# Mutating a minibinder against a CENP-V/GFA domain protein

The target is a CENP-V/GFA domain-containing protein from Gammaproteobacteria.

Target sequence: MTAITGSCVCQAVKFSVEDQFLYAGYCHCSLCRKASGAAGTAIGGIQADKFRVLSGQAQIKRFVRSAESVTCFCTNCGSTLFGEKPASGLIHVRYGALDSSPSLRPQAHMHVASKPDWYEITDTLPQFSEFPPM

Starting minibinder: VDDDKLSDSIIRFMFVQLVEMLVQLKDEEYKKDGEKLKESSEKFRRRYRRLKRLLKKRGLFSDEIDEALREFLKNGDKKKFYDYAIKLLR

Every structure here, and every gain, loss or tie in binding, is computed rather than measured.

## R12L/F13M/R47D

Binder R12 hydrogen-bonds to the backbone of target L22, F13 lies against target Y23, A24, M110 and F131, and R47 forms a salt bridge with target E130. The R12L/F13M/R47D mutant is predicted to bind about as well as the starting design, which stays in place. Both polar links disappear, but L12 still touches target L22 and Y23, and M13 keeps Y23 and M110, which may be enough to compensate.

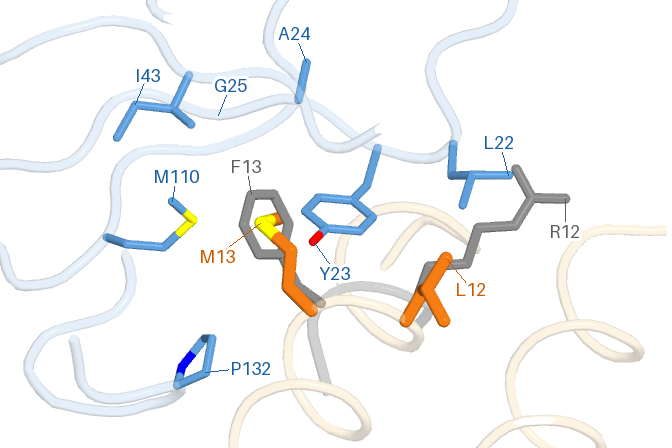
F13M and R12L, with old side chains in gray, new ones in orange, and target residues including L22, Y23 and M110 in blue. Dashes in these pictures mark polar contacts in a single prediction; a bond that most other predictions lack is treated as absent in the text.

## S9I/V16P

In the binder's first helix, S9 touches target Y23 and Q107 and hydrogen-bonds to the A24 backbone, while V16 meets target Y23, K85 and L90. When S9I/V16P is introduced, predicted binding improves greatly, making this the best design so far.

The binder shifts, setting I9 against target Q107 and P126, P16 against Y23 and L90, and R12 against L104. Isoleucine offers more nonpolar surface and proline can bend a helix, so either could encourage the new fit.

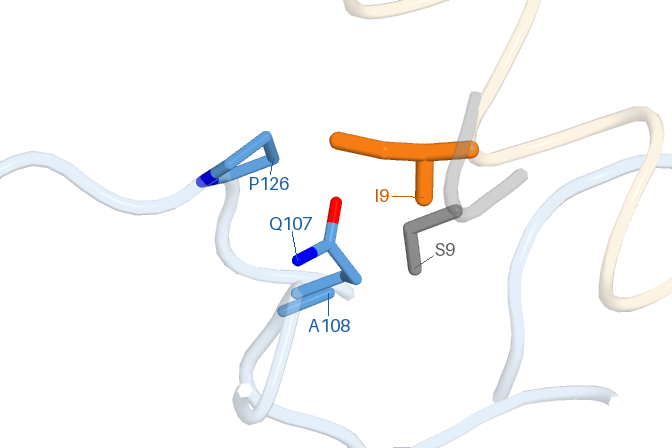
S9I near target Q107, A108 and P126, with the old binder laid onto the new pose.

## I9F/R12I

Binder I9 now rests on target Q107 and P126, and R12 links the target's L22 backbone with L104. Given I9F/R12I, predicted binding drops sharply, and the pair is discarded. No reliable bound structure emerges. The phenyl ring may be too bulky, or this pose may need arginine's hydrogen bond.

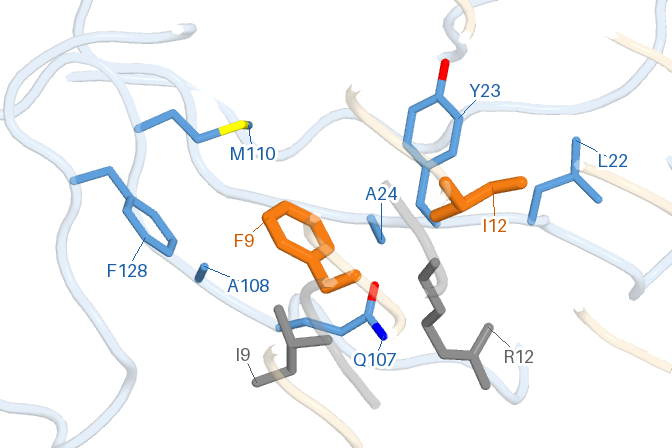
I9F and R12I near target L22, Y23 and Q107.

## F72L/I86L

F72, in the binder's third helix, has no stable contact with the target, while I86, in the fourth, touches target Q20 and L22. The F72L/I86L mutant is predicted to bind better, and both mutations carry forward. L86 keeps the same partners and L72 stays off the interface. Binder R12 picks up target Y23, but the contacts offer no clear explanation.

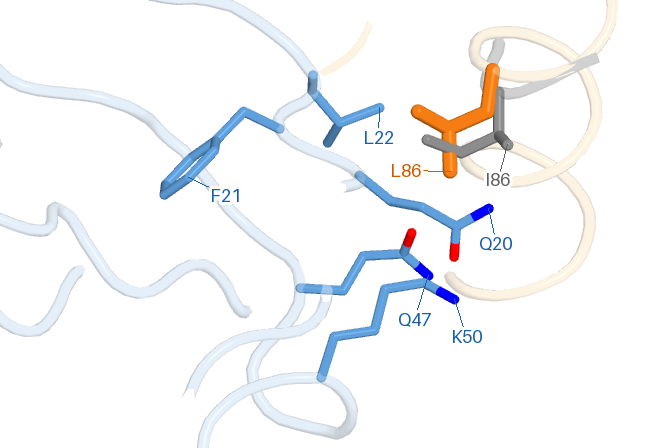
I86L beside target Q20 and L22.

## V19T/Y82W

Binder V19 touches target S88. Y82, in the fourth helix, nestles among target L22, Q47 and L90 and hydrogen-bonds to the S88 backbone. When V19T/Y82W enters the best design so far, modelled binding declines steeply, so neither is kept. Both new residues retain their packing partners, but the hydrogen bond is gone. Losing tyrosine's hydroxyl is a plausible cause, though the more polar T19 may contribute.

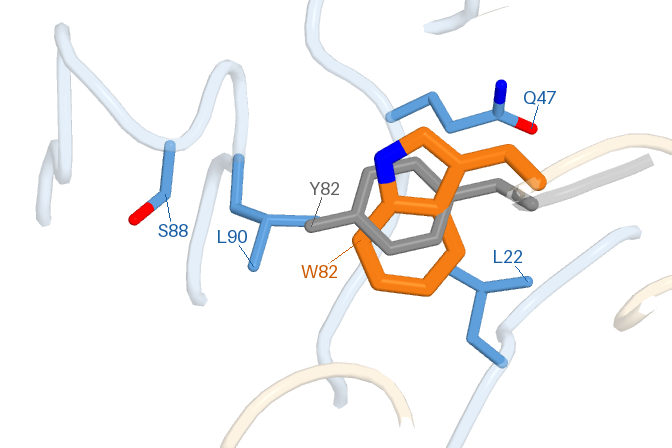
Y82W among target L22, Q47, S88 and L90.

## I10V/R12V

Binder I10 only grazes target P132 and P133, whereas R12 bonds to the target's L22 backbone and lies along Y23 and L104. With I10V/R12V, computed binding falls far below the best design so far. The complex cannot be modelled with confidence, but valine has neither arginine's reach nor its hydrogen-bonding side chain, which may matter here.

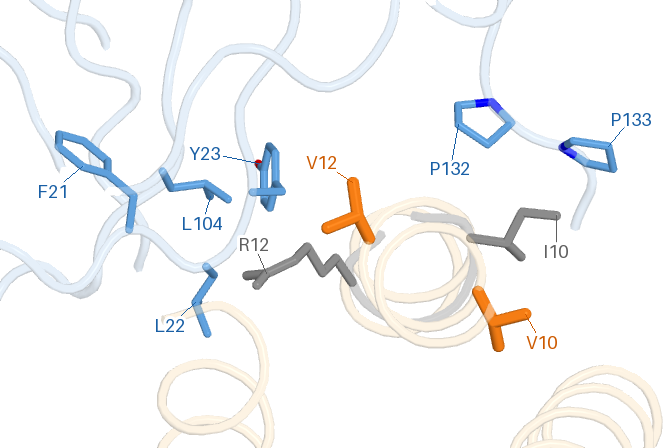
I10V and R12V laid onto the earlier design's pose, near target L22, Y23, L104 and P133.

## R12A/Y82Q

Binder R12 and Y82 each hydrogen-bond to the target's backbone, at L22 and S88 respectively. The R12A/Y82Q mutant is predicted to bind much worse and is set aside. Its placement is uncertain. Removing a long side chain and an aromatic ring together probably weakens the grip of both contacting helices.

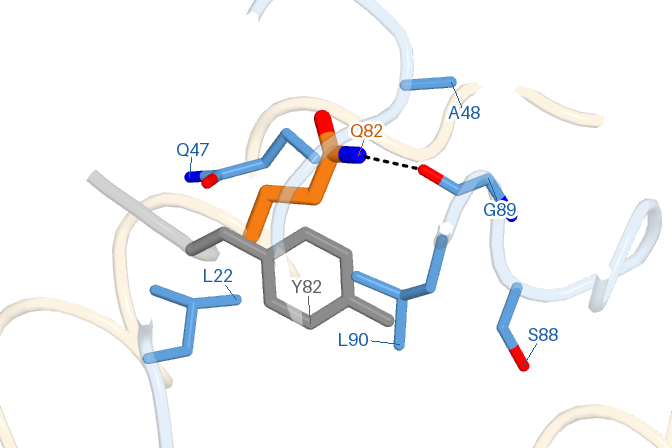
Y82Q near target L22, Q47, S88 and L90.

## Q17S/Y82K

Binder Q17 touches target M134, and the Y82 ring covers target L22, Q47 and L90. When Q17S/Y82K is introduced, expected binding declines sharply, and the mutant is dropped. In a shifted pose, S17 just brushes target P132, while K82 lies by target A87 and S88 without the backbone bond. A flexible, charged lysine seems a poor substitute for the ring, although its effect is not isolated.

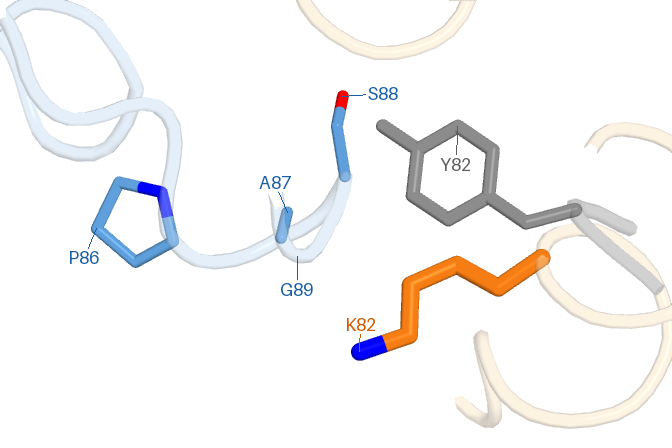
Y82K near target A87 and S88, with the old binder laid onto the new pose.

## L6I/R12H/R47Q

Binder L6 sits on target P126, R12 on target L22, Y23 and L104, and R47 on target M134. Given L6I/R12H/R47Q, predicted binding drops heavily, so none is retained. I6 moves to target F128 and Q47 keeps M134, but H12 hardly reaches L22 and Y23 and loses the hydrogen bond. That makes position 12 the likeliest source of the loss.

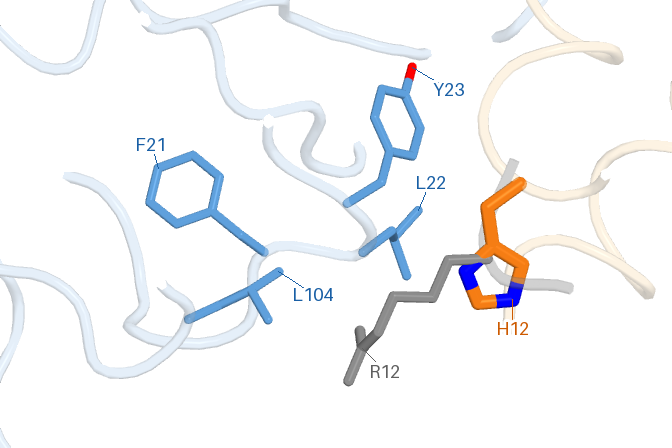
R12H beside target L22, Y23 and L104.

## L6F/E20S/L86M

Binder L6 contacts target P126, E20 the target's A87 and S88 loop, and L86 target Q20 and L22. The L6F/E20S/L86M mutant is predicted to bind about as well, leaving the best design so far unchanged. F6 adds target F128, S20 keeps only a faint touch on S88, and M86 holds the same partners. These positions may be tolerant, or small effects may cancel.

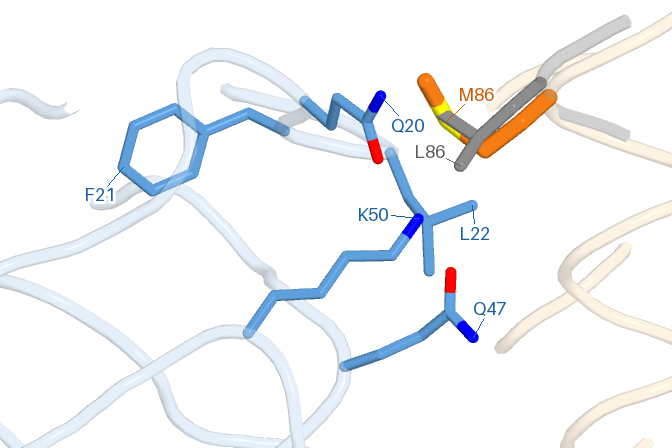
L86M beside target Q20 and L22.

## I9N/V23M

Binder I9 leans on target Q107 and P126, and V23, farther along the helix, on target A87. When I9N/V23M is introduced, modelled binding declines severely, and both are left behind. There is no dependable pose to inspect. Asparagine may sacrifice useful nonpolar packing, or the longer methionine may crowd the target loop.

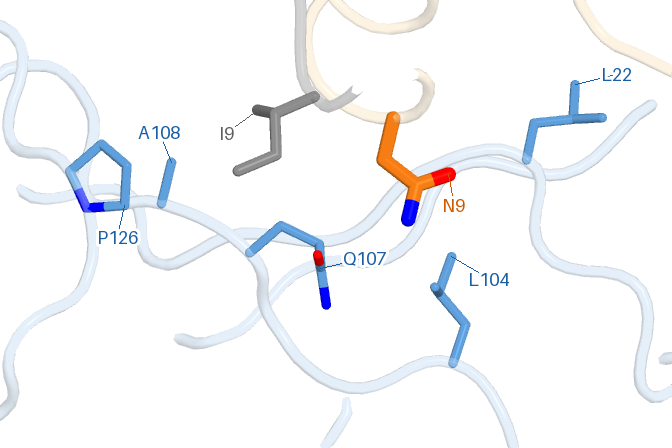
I9N near target Q107, A108 and P126.

## E20I/D83N

Binder E20 rests against target A87 and S88, while D83 skims target Q47 and K50. Given E20I/D83N, computed binding stays level, and the pair is not adopted. I20 meets target E68, N83 hydrogen-bonds to target Q47, and binder K79 forms a salt bridge with target D49. Lost packing, including binder P16 against target L90, may offset these additions.

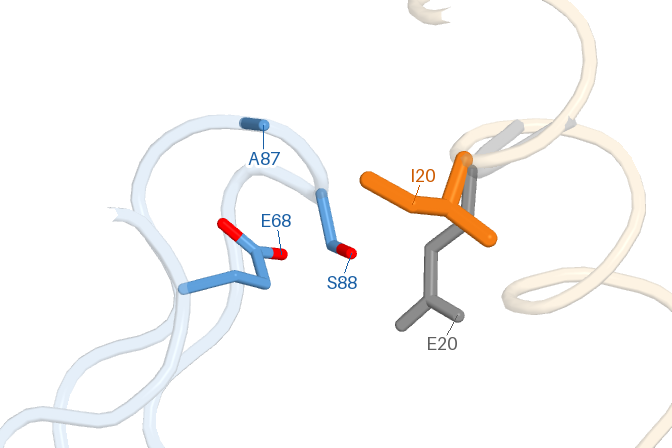
E20I near target E68, A87 and S88.

## L6R/R50N

Binder L6 touches target P126, and R50, in the second helix, touches target M134. The L6R/R50N mutant is expected to bind about equally well and is not carried forward. R6 settles on target F128, while N50 has no lasting partner. Neither original contact appears essential, though new packing by binder I10 and F13 may compensate.

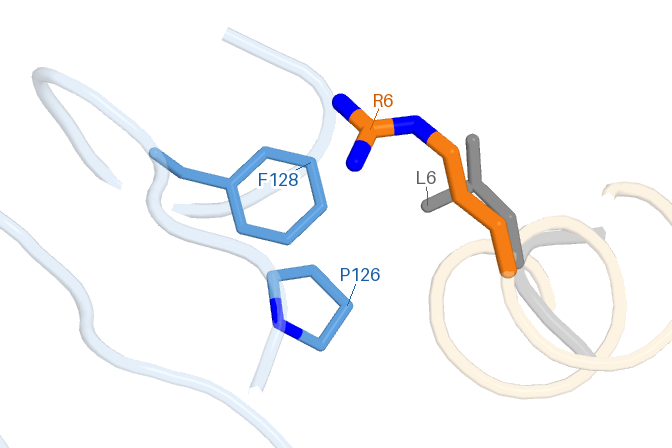
L6R beside target P126 and F128.

## M21F/R50K

Binder M21 and R50 both meet target M134, the methionine only lightly. When M21F/R50K is introduced, predicted binding declines greatly, and the mutant is discarded. Neither new residue holds onto the target, and binder R12 and E20 lose target Y23 and S88 respectively. Since losing the contact at position 50 is tolerated in L6R/R50N, an indirect effect of the bulky F21 is a reasonable suspicion.

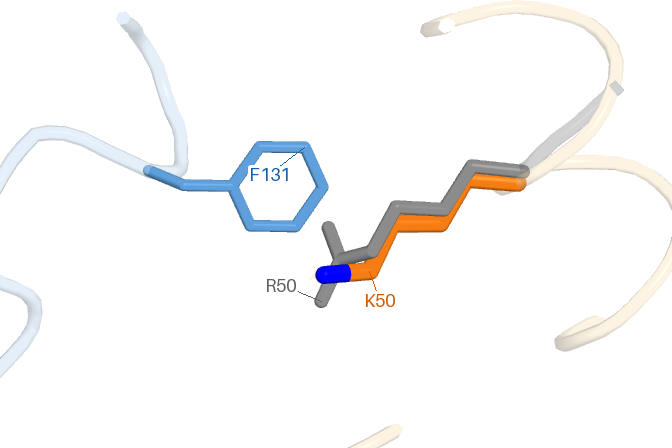
R50K near target F131, with the old binder laid onto the new pose.

## D2N/R47F/L86I

Binder D2, in the opening loop, has no regular target partner, while R47 touches target M134 and L86 touches target Q20 and L22. Given D2N/R47F/L86I, predicted binding rises, and this becomes the best design so far.

N2 stays off the interface, F47 grazes target P133, and the restored I86 touches target L22. The benefit may be indirect, since binder I10, F13 and P16 gain nonpolar contacts with target F128, F131 and L22 respectively. No single mutation can take the credit.

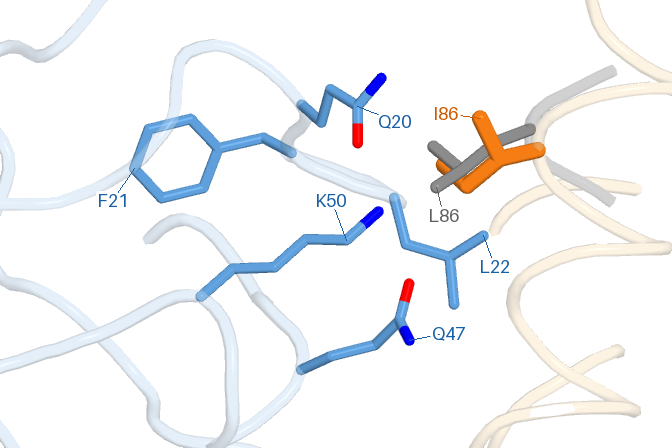
L86I beside target Q20 and L22.

## R12E/P16A/L89I

Binder R12 bonds to the backbone of target L22, P16 fits against target L22, Y23 and L90, and L89 lightly touches L22. The R12E/P16A/L89I mutant is predicted to bind far worse and is rejected. Without a trustworthy pose, the cause is unclear, but glutamate cannot donate arginine's hydrogen bond, and alanine removes proline's ring and its constraint on the helix.

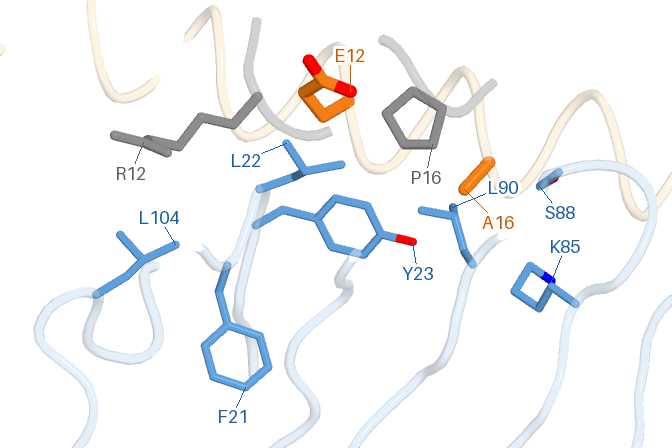
R12E and P16A near target L22, Y23, L90 and L104.

## M14F/V19S/Y82V

Binder M14 brushes target P133, V19 touches target S88, and Y82 spans target L22, Q47, S88 and L90. When M14F/V19S/Y82V is introduced, computed binding declines steeply, so the design stays as it is. No convincing complex results. Valine is probably too short to fill tyrosine's place, though the other mutations may add to the damage.

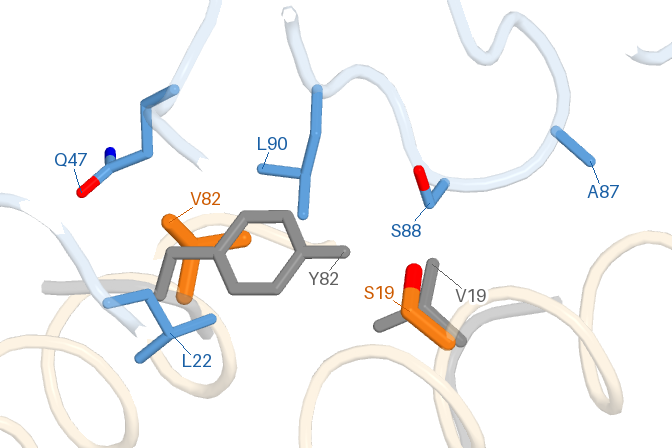
V19S and Y82V laid onto the earlier design's pose, near target L22, Q47, S88 and L90.

## F13Y/Y82R

Binder F13 sits among target Y23, M110, F131 and P132, while Y82 combines ring packing with its bond to target S88. Given F13Y/Y82R, predicted binding drops sharply, and neither is kept. The binder shifts, and Y13 hydrogen-bonds to the backbone of target A24 and G25, but R82 retains only packing on S88. The new bonds apparently cannot repay that loss, or may themselves favor a poorer pose.

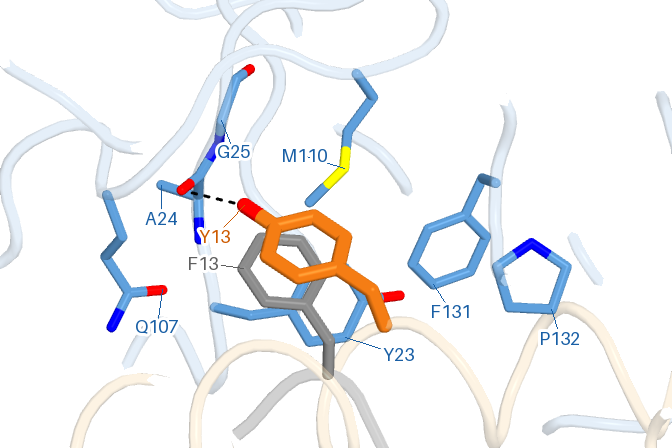
F13Y among target Y23, A24, G25, M110 and F131.

## The final design and what this target wants

The best design overall carries D2N/S9I/V16P/R47F/F72L and is predicted to bind far better than the start, with a confidently modelled interface.

Final sequence: VNDDKLSDIIIRFMFPQLVEMLVQLKDEEYKKDGEKLKESSEKFRRFYRRLKRLLKKRGLFSDEIDEALRELLKNGDKKKFYDYAIKLLR

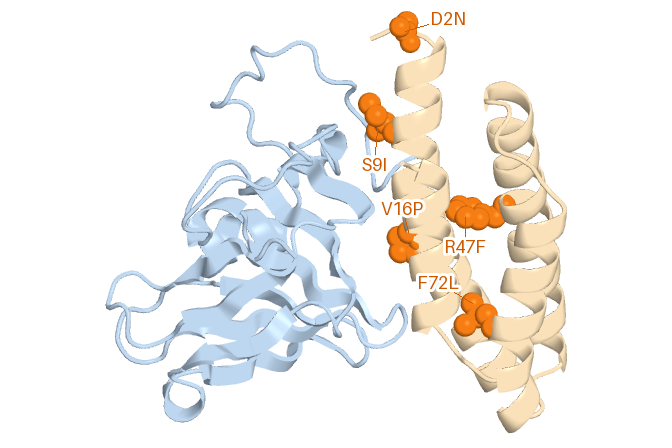
The final complex, with the target in pale blue, the binder in pale orange, and side chains that differ from the start as orange spheres.

The predictions favor an interface carried by the binder's first and fourth helices. On the first, they favor a nonpolar face: isoleucine at 9 against target Q107 and P126, phenylalanine at 13 among target Y23, M110 and F131, and proline at 16 against target L22, Y23 and L90. Arginine at 12 adds a bond to the target's L22 backbone. On the fourth, they favor tyrosine at 82, which both covers target L22 and L90 and bonds to the S88 backbone, with a medium-sized nonpolar residue at 86.

Binder positions 6, 20 and 47 look more forgiving. The changes to avoid are replacing Y82, replacing R12 once I9 and P16 are present, and probably putting an aromatic or polar residue at 9 or a bulky ring at 21. Because every mutant combines several mutations, these preferences remain inferences about individual positions.